Substitutions in a nanobody against a peptidase M23 domain

The target is a peptidase M23 domain-containing protein from Spirochaetota, possibly just one domain of it: MGGEPASTPAALLWPHPGKREALSGRITGALIYGQAGDRVLSVSTGLVVWVGPYRGFSRVVLIESENGYTYVYGGNEETLVAVGDRVRKGTQIGLLGRNAHQGIPQLYFLVYRDGVPVDPSQAPRS

The starting nanobody, numbered sequentially along its chain: QVQLQESGGGLVQPGGSLRLSCAASGTTSRKYVMGWYRQAPGKERELVASIIGSDVPSYAESVEGRFTISRDNVKNTLYLQMNSLKPEDTAMYYCRDESSDSWGQGTQVTVSS

Predicted structure:
């Protein structure tokens, strides 16, 4: 076994490359900081099962994978997909907006498996 | 198809409380957004509360602090706890699965002395 390692493990895909924090309170999820107009990417292949406004989260996209995971992408000023669309991992699904409270562009990223919250860092990127 | 059935409405005095239930059957919606809507006579149906999963609620300003939405994923049941009821809360209340655009039949809440 010679030579250099075959590769460095790829970084996990996130909906946006900005700094991440855990969501506060009792909510399992990630808060990701960016700039207004930044791309919001699906981290999975799946079916868009809901798109709509949600107070506190601006516009939200929900994507369901075949493995029973549901991915929630909030903080969009504009959504670029509609219910019934199939998307691939890495597809742009929206444009990041501004937080109405502070004016800071923030993306809310949550993941569920069969209705149970999952740490977004532990969710599949398939 | 998701089938939704509300219960728990009734007549109550101002300041009273009621708890509405919405039993879901068929294809479950517990992974999606669900909500409670209400429609008073002569008015448009309006959103009262919604929930993502079981842990991310959102409320209309008119009911925030008085109403609590919750969800039991095991029983596949959505709840609306309504406290400090006012006459203006009088309406037919409907639960909705936003993803399937499914509605229940409604349950009447009447707040009157």
């Amino acid at each position: 076994m010679g030579g250099e390692p075959a590769s460095t493990p790829a970084a996990l895909l996130w909906p946006h490359p900005g700094k991440r924090e855990a969501l506060s309170g009792r909510i399992t999820g990630a808060l990701i900081y960016g700039q207004a107009g930044d791309r919001v990417l699906s981290v999975s292949t799946g079916l868009v099962v809901w798109v709509g406004p949600y107070r506190g989260f601006s516009r939200v996209v929900l994507i369901e994978s075949e493995n029973g995971y549901t991915y929630v992408y909030g903080g969009n000023e504009e959504t670029l997909v509609a219910v019934g669309d199939r998307v691939r991992k890495g597809t742009q699904i929206g444009l990041l907006g501004r937080n109405a409270h502070q004016g800071i562009p923030q993306l809310y990223f949550l993941v569920y498996r069969d209705g149970v919250p999952v740490d977004p860092s532990q969710a599949p990127r398939s | 198809q998701v089938q939704l059935q509300e219960s728990g409405g009734g007549l109550v005095q101002p300041g009273g409380s009621l708890r509405l239930s919405c039993a879901a059957s068929g294809t479950t919606s517990r992974k999606y957004v669900m909500g409670w809507y209400r429609q008073a006579p002569g008015k448009e149906r309006e959103l009262v509360a919604s929930i993502i999963g079981s842990d991310v609620p959102s409320y209309a300003e008119s009911v925030e602090g008085r109403f609590t939405i919750s969800r039991d994923n095991v029983k596949n049941t959505l709840y609306l706890q309504m406290n400090s009821l006012k006459p203006e809360d009088t309406a037919m209340y409907y639960c909705r699965d936003e993803s399937s655009d499914s509605w229940g039949q409604g349950t009447q809440v009447t707040v009157s002395s």

All structures and effects on binding here are a model's predictions, plausible but not measured.

Trial 1 takes the starting nanobody as the reference, the design to beat. What does S58→Y in CDR2 do? Result: it scores far below the reference. S58 packs against target Y54 and hydrogen-bonds to the backbone of target R55. Tyrosine touches both residues and forms a backbone bond with Y54, but gives up the bond to R55. Hydrogen bonds from binder D55 to target Y112 and binder Y59 to target R55 also go, suggesting that the rigid ring disturbs the surrounding loop.

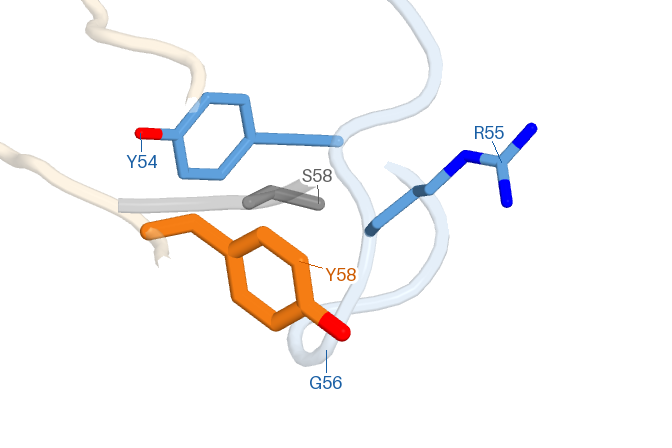
S58→Y beside target Y54, R55 and G56, with the old side chain gray, the new one orange and target residues blue. Throughout, dashed lines are the polar contacts of just the one model drawn; the text counts only contacts that most of the models share.

Trial 2: how do S50→W and S58→V, both in CDR2, fare together? Result: the pair scores far below the reference. The serines both meet target Y54, S50 through a backbone hydrogen bond, whereas the variant cannot be placed reliably on the target. Tryptophan adds bulk and valine removes a hydroxyl, and either could be responsible.

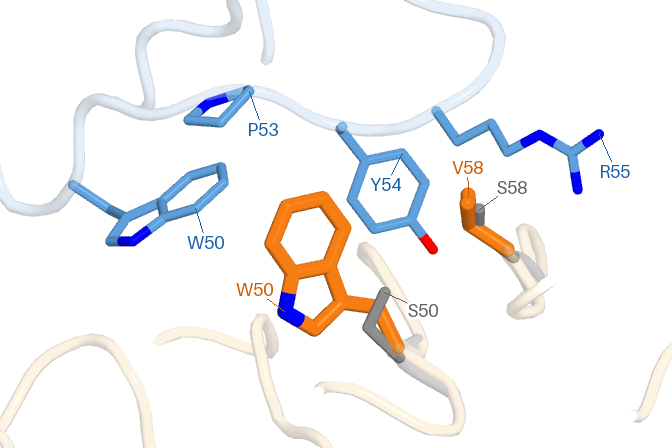
S50→W and S58→V laid onto the earlier pose, with target W50, P53, Y54 and R55.

Trial 3 moves to CDR3. What comes of S99→A? Result: it scores level with the reference. Serine only grazes target V49 and W50, and alanine grazes V49, so the hydroxyl seems dispensable. New packing of binder Y32 against target Y112 brings no evident benefit.

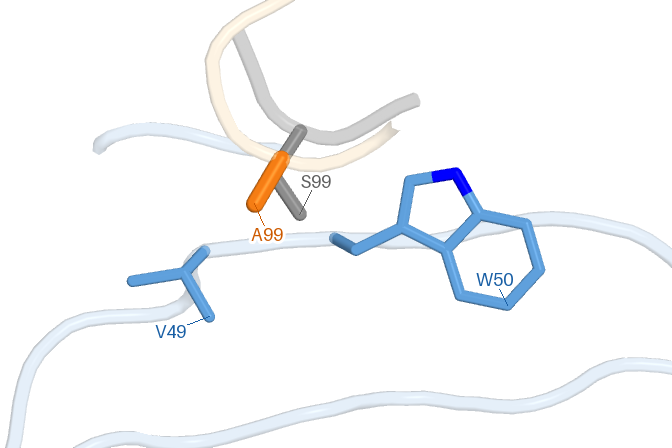
S99→A near target V49 and W50.

Trial 4: what happens with S58→I alone? Result: the variant scores far below the reference. The model finds no convincing way to dock it, so there are no new contacts to read. Isoleucine branches close to the backbone and cannot make serine's side-chain hydrogen bond to target R55, which may matter more here than added hydrophobic surface.

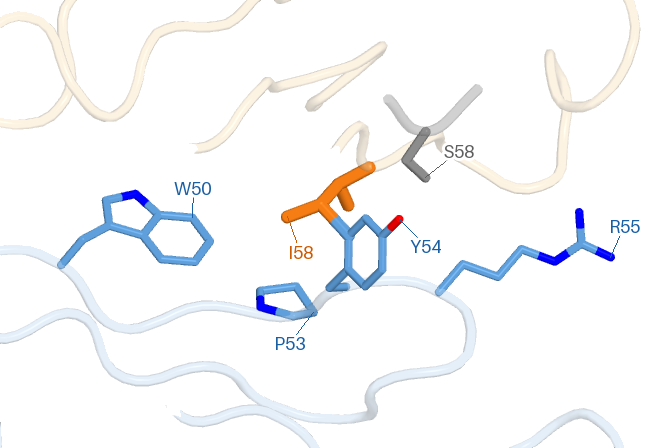
S58→I with target W50, P53, Y54 and R55.

Trial 5: how does CDR2 respond to I52→W? Result: this scores far below the reference. I52 lies among target Y54, F57, V72 and Y112, a largely hydrophobic patch on the strands, and makes a backbone hydrogen bond with Y54. With tryptophan, the binder's placement becomes uncertain. The broad, rigid indole is probably too large for the space.

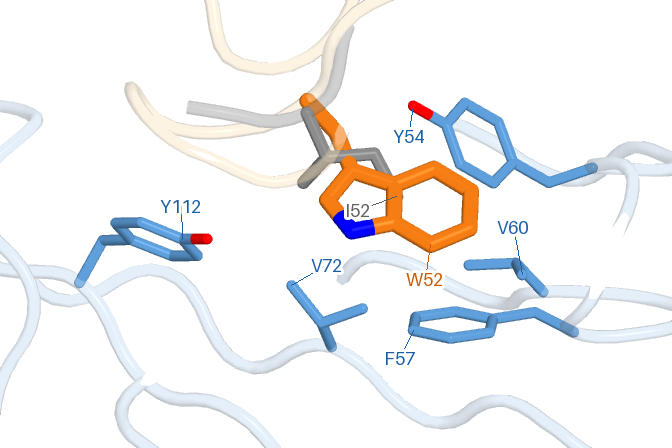
I52→W laid onto the earlier pose, with target Y54, F57, V60, V72 and Y112.

Trial 6 combines S58→Q with S99→Y. Where does that land? Result: the two score about even with the reference. Glutamine keeps serine's packing on target Y54 and its hydrogen bond to the R55 backbone, and packs against R55 too. Y99 now rests on target V49, while binder V33 leaves target Y54 and framework N73 loses its bond to target G115. Despite the pairing, this suggests that position 58 accepts a longer side chain if it is flexible and polar.

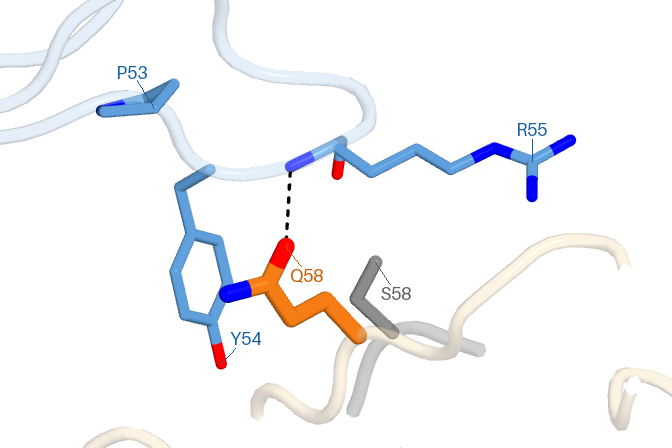
S58→Q beside target P53, Y54 and R55.

Trial 7: what about the CDR2 neighbours I52→L and G53→S? Result: together they score below the reference. Leucine holds on to target Y54 but loses isoleucine's packing on F57, V72 and Y112. Serine, like glycine, only brushes target Y112. Binder S54 takes up packing on that ring and binder S58 on target R55, but binder D55 lets go of Y112 and binder N73 of target G115. The loop appears to sit less well, though neither substitution can be singled out.

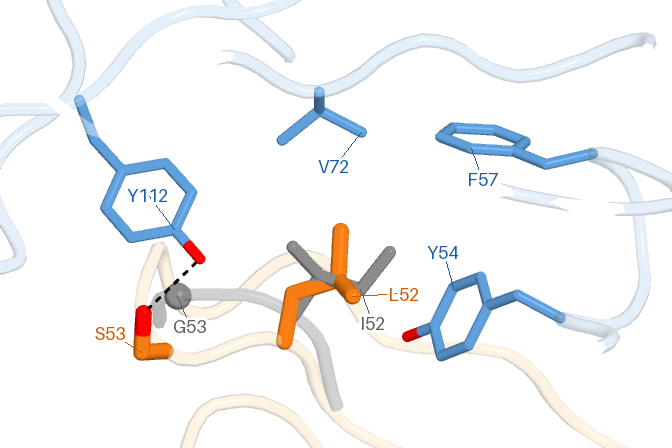
I52→L and G53→S with target Y54, F57, V72 and Y112.

Trial 8 concerns CDR1. What is the effect of K31→L? Result: it scores above the reference. Lysine forms a salt bridge with target E64, while leucine makes no lasting contact with the target, so the contacts do not explain the gain. Exposed salt bridges often contribute little, because both charges are already well solvated by water. L31 is carried forward in the new reference.

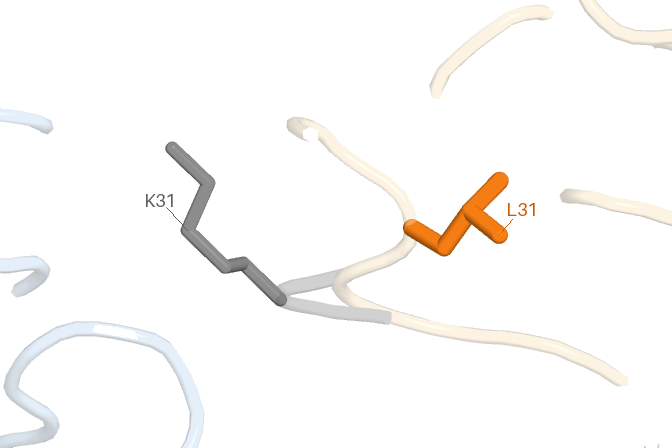
K31→L with the old binder laid onto the new pose and no target residue near enough to draw.

Trial 9: what follows from G53→M in CDR2? Result: the variant scores above the reference. Where glycine hardly reached target Y112, methionine packs on both Y112 and T70. Its flexible, nonpolar chain suits an aromatic neighbour and plausibly covers surface that was left bare. Binder S58 gains a backbone bond with target Y54, although binder V33 loses that residue and binder I52 loses target F57 and V72. M53 joins the reference.

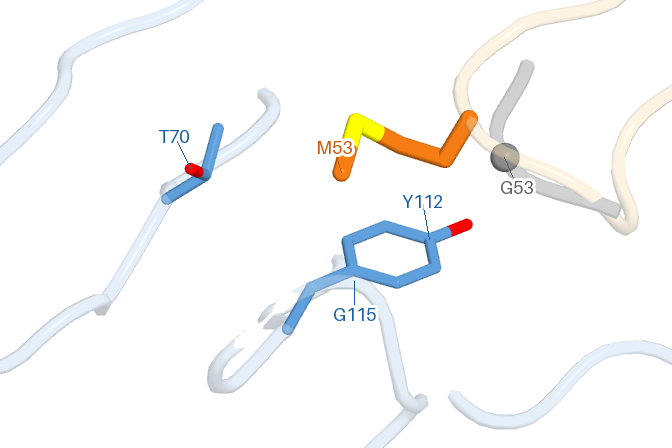
G53→M with target T70, Y112 and G115.

Trial 10 puts S50→T and V56→P into CDR2. How does the pair do? Result: it scores far below the reference. Threonine keeps the backbone bond with target Y54 but not serine's packing there, while proline reproduces valine's contacts with target I27, F57 and Y54. Binder S54 and D55 gain hydrogen bonds with target G115 and Y112. Against that, D55 stops packing on Y112, binder Y32 leaves target T70, and binder S58 loses its backbone bond with Y54. Threonine's branch or proline's constrained backbone could strain the loop, but the trial cannot separate them.

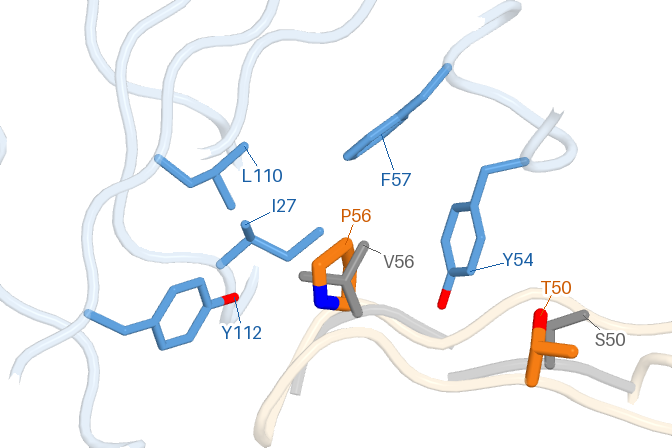
V56→P and S50→T with target I27, Y54, F57, L110 and Y112.

Trial 11: what does I51→V in CDR2 change? Result: it scores much the same as the reference. Both side chains make only glancing contact with target Y54, so the missing carbon probably matters little to the interface. Neighbouring I52 picks up packing on target V60 and V72 without a clear gain.

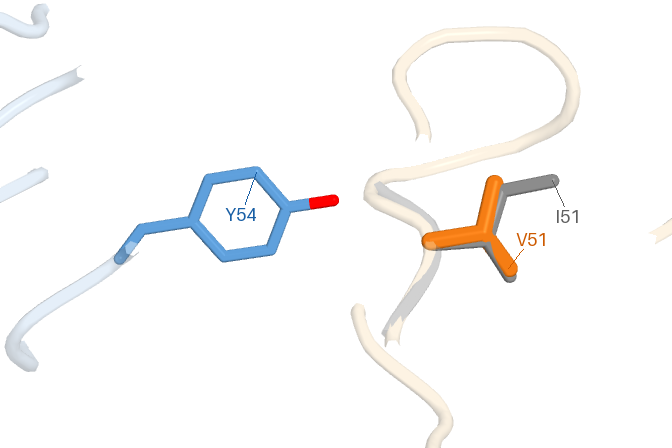
I51→V near target Y54.

Trial 12 joins I52→L to S99→V. What is the verdict? Result: the combination scores above the reference. In this background I52 packs only on target Y54, whereas leucine also reaches F57 and L62 and preserves the backbone bond. Valine turns a glancing contact into packing on target W50. Binder R30 and V33 gain packing on target V49 and Y54 respectively, and binder S54 bonds to the target G115 backbone, though binder S58 loses its backbone bond with Y54. Better hydrophobic coverage is a likely reason, but the credit cannot be divided. Leucine fared differently beside S53 in trial 7, so its value may depend on its partners. Both L52 and V99 enter the reference.

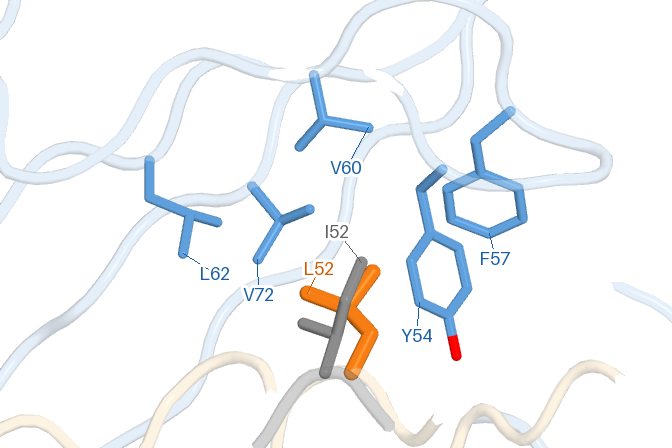
I52→L among target Y54, F57, V60, L62 and V72.

Trial 13: how do L52→M and D55→T in CDR2 compare? Result: they score on a par with the reference. Methionine keeps target Y54 and F57 and trades L62 for V72. Threonine, like aspartate, both hydrogen-bonds to target Y112 and packs against it, which suggests that the negative charge is not essential. Binder S54 loses its bond to target G115 at no clear net cost.

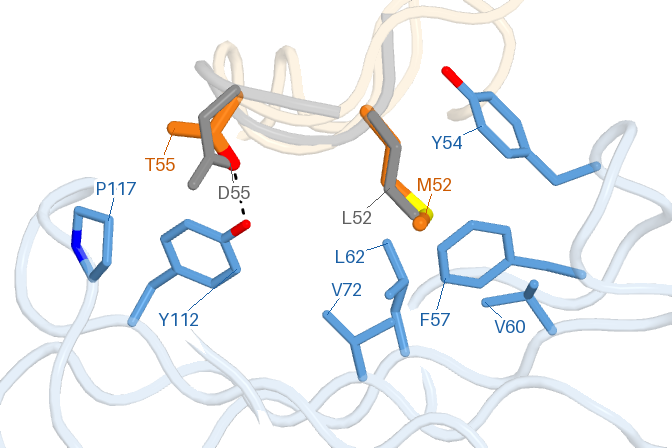
L52→M and D55→T with target Y54, F57, V60, L62, V72, Y112 and P117.

Trial 14: what does V99→L do in CDR3? Result: leucine scores below the reference. It packs on target W50 as valine does, but binder R30 loses target V49 and binder I51 loses a backbone bond with target Y54. Size alone is a poor explanation, since tyrosine was tolerated here in trial 6. Leucine's shape may instead shift how the binder sits.

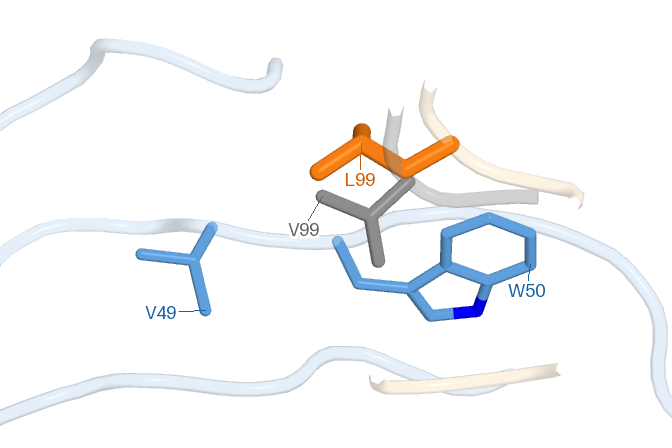
V99→L beside target V49 and W50.

Trial 15: where does S50→I in CDR2 lead? Result: it scores below the reference. Isoleucine retains serine's packing and backbone bond with target Y54, but binder I51 loses its own bond there, binder L52 loses target L62, and binder Y32 loses target T70. A larger residue may push its neighbours out of place, which would also fit the paired trials with tryptophan and threonine.

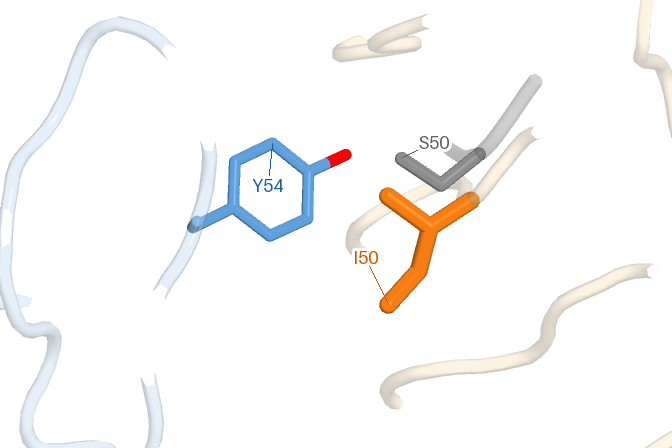
S50→I beside target Y54.

Trial 16: what comes of Y59→F in CDR2? Result: it scores no differently from the reference, to a close approximation. Both residues make a backbone hydrogen bond with target R55, and that contact evidently does without the tyrosine hydroxyl. Y59 stays.

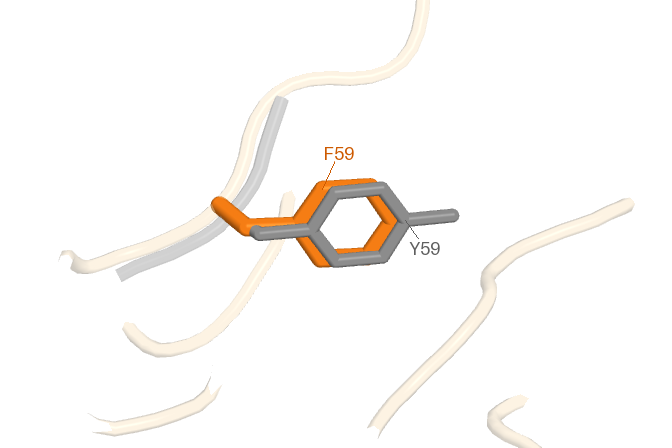
Y59→F, with no target residue close enough to be drawn.

The best design overall is the reference from trial 12, carrying K31→L, I52→L, G53→M and S99→V. It scores far above the start, and its interface is predicted with confidence.

Its sequence: QVQLQESGGGLVQPGGSLRLSCAASGTTSRLYVMGWYRQAPGKERELVASILMSDVPSYAESVEGRFTISRDNVKNTLYLQMNSLKPEDTAMYYCRDEVSDSWGQGTQVTVSS

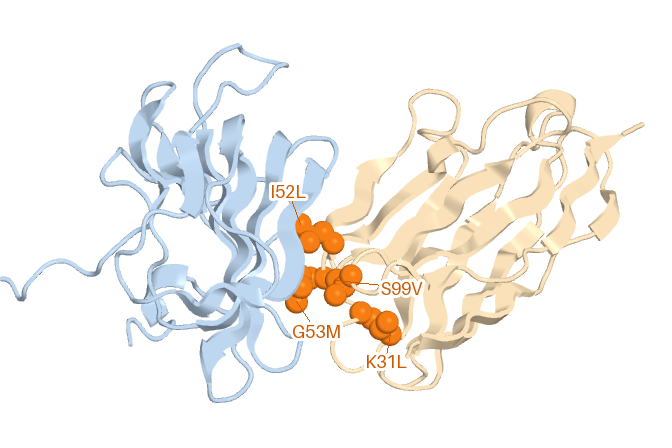
The final complex, with the target pale blue, the binder pale orange and side chains that differ from the start as orange spheres.

So what does this target want from a binder? The predictions favor a CDR2 that follows target Y54 and R55 with backbone hydrogen bonds from binder positions 50, 51, 52, 56 and 59. Around these they favor moderately sized nonpolar side chains: leucine or methionine at 52 against target Y54 and F57, methionine at 53 on target T70 and Y112, and valine at 56 on target I27 and F57. At 55, aspartate or threonine supplies a hydrogen bond to target Y112.

Beyond CDR2, binder V33, E98 and V99 cover target W50, while binder R30 and Y32 pack on target V49 and make polar contacts with E64. Position 31 is predicted to do better with leucine than with a salt-bridging lysine.

The predictions also favor serine at 50, and serine or perhaps glutamine at 58, although the final S58 is seen only packing on target Y54. They argue against larger residues at 50, tyrosine or branched hydrophobic residues at 58, tryptophan at 52, leucine in place of valine at 99, and the pairings of L52 with S53 and T50 with P56.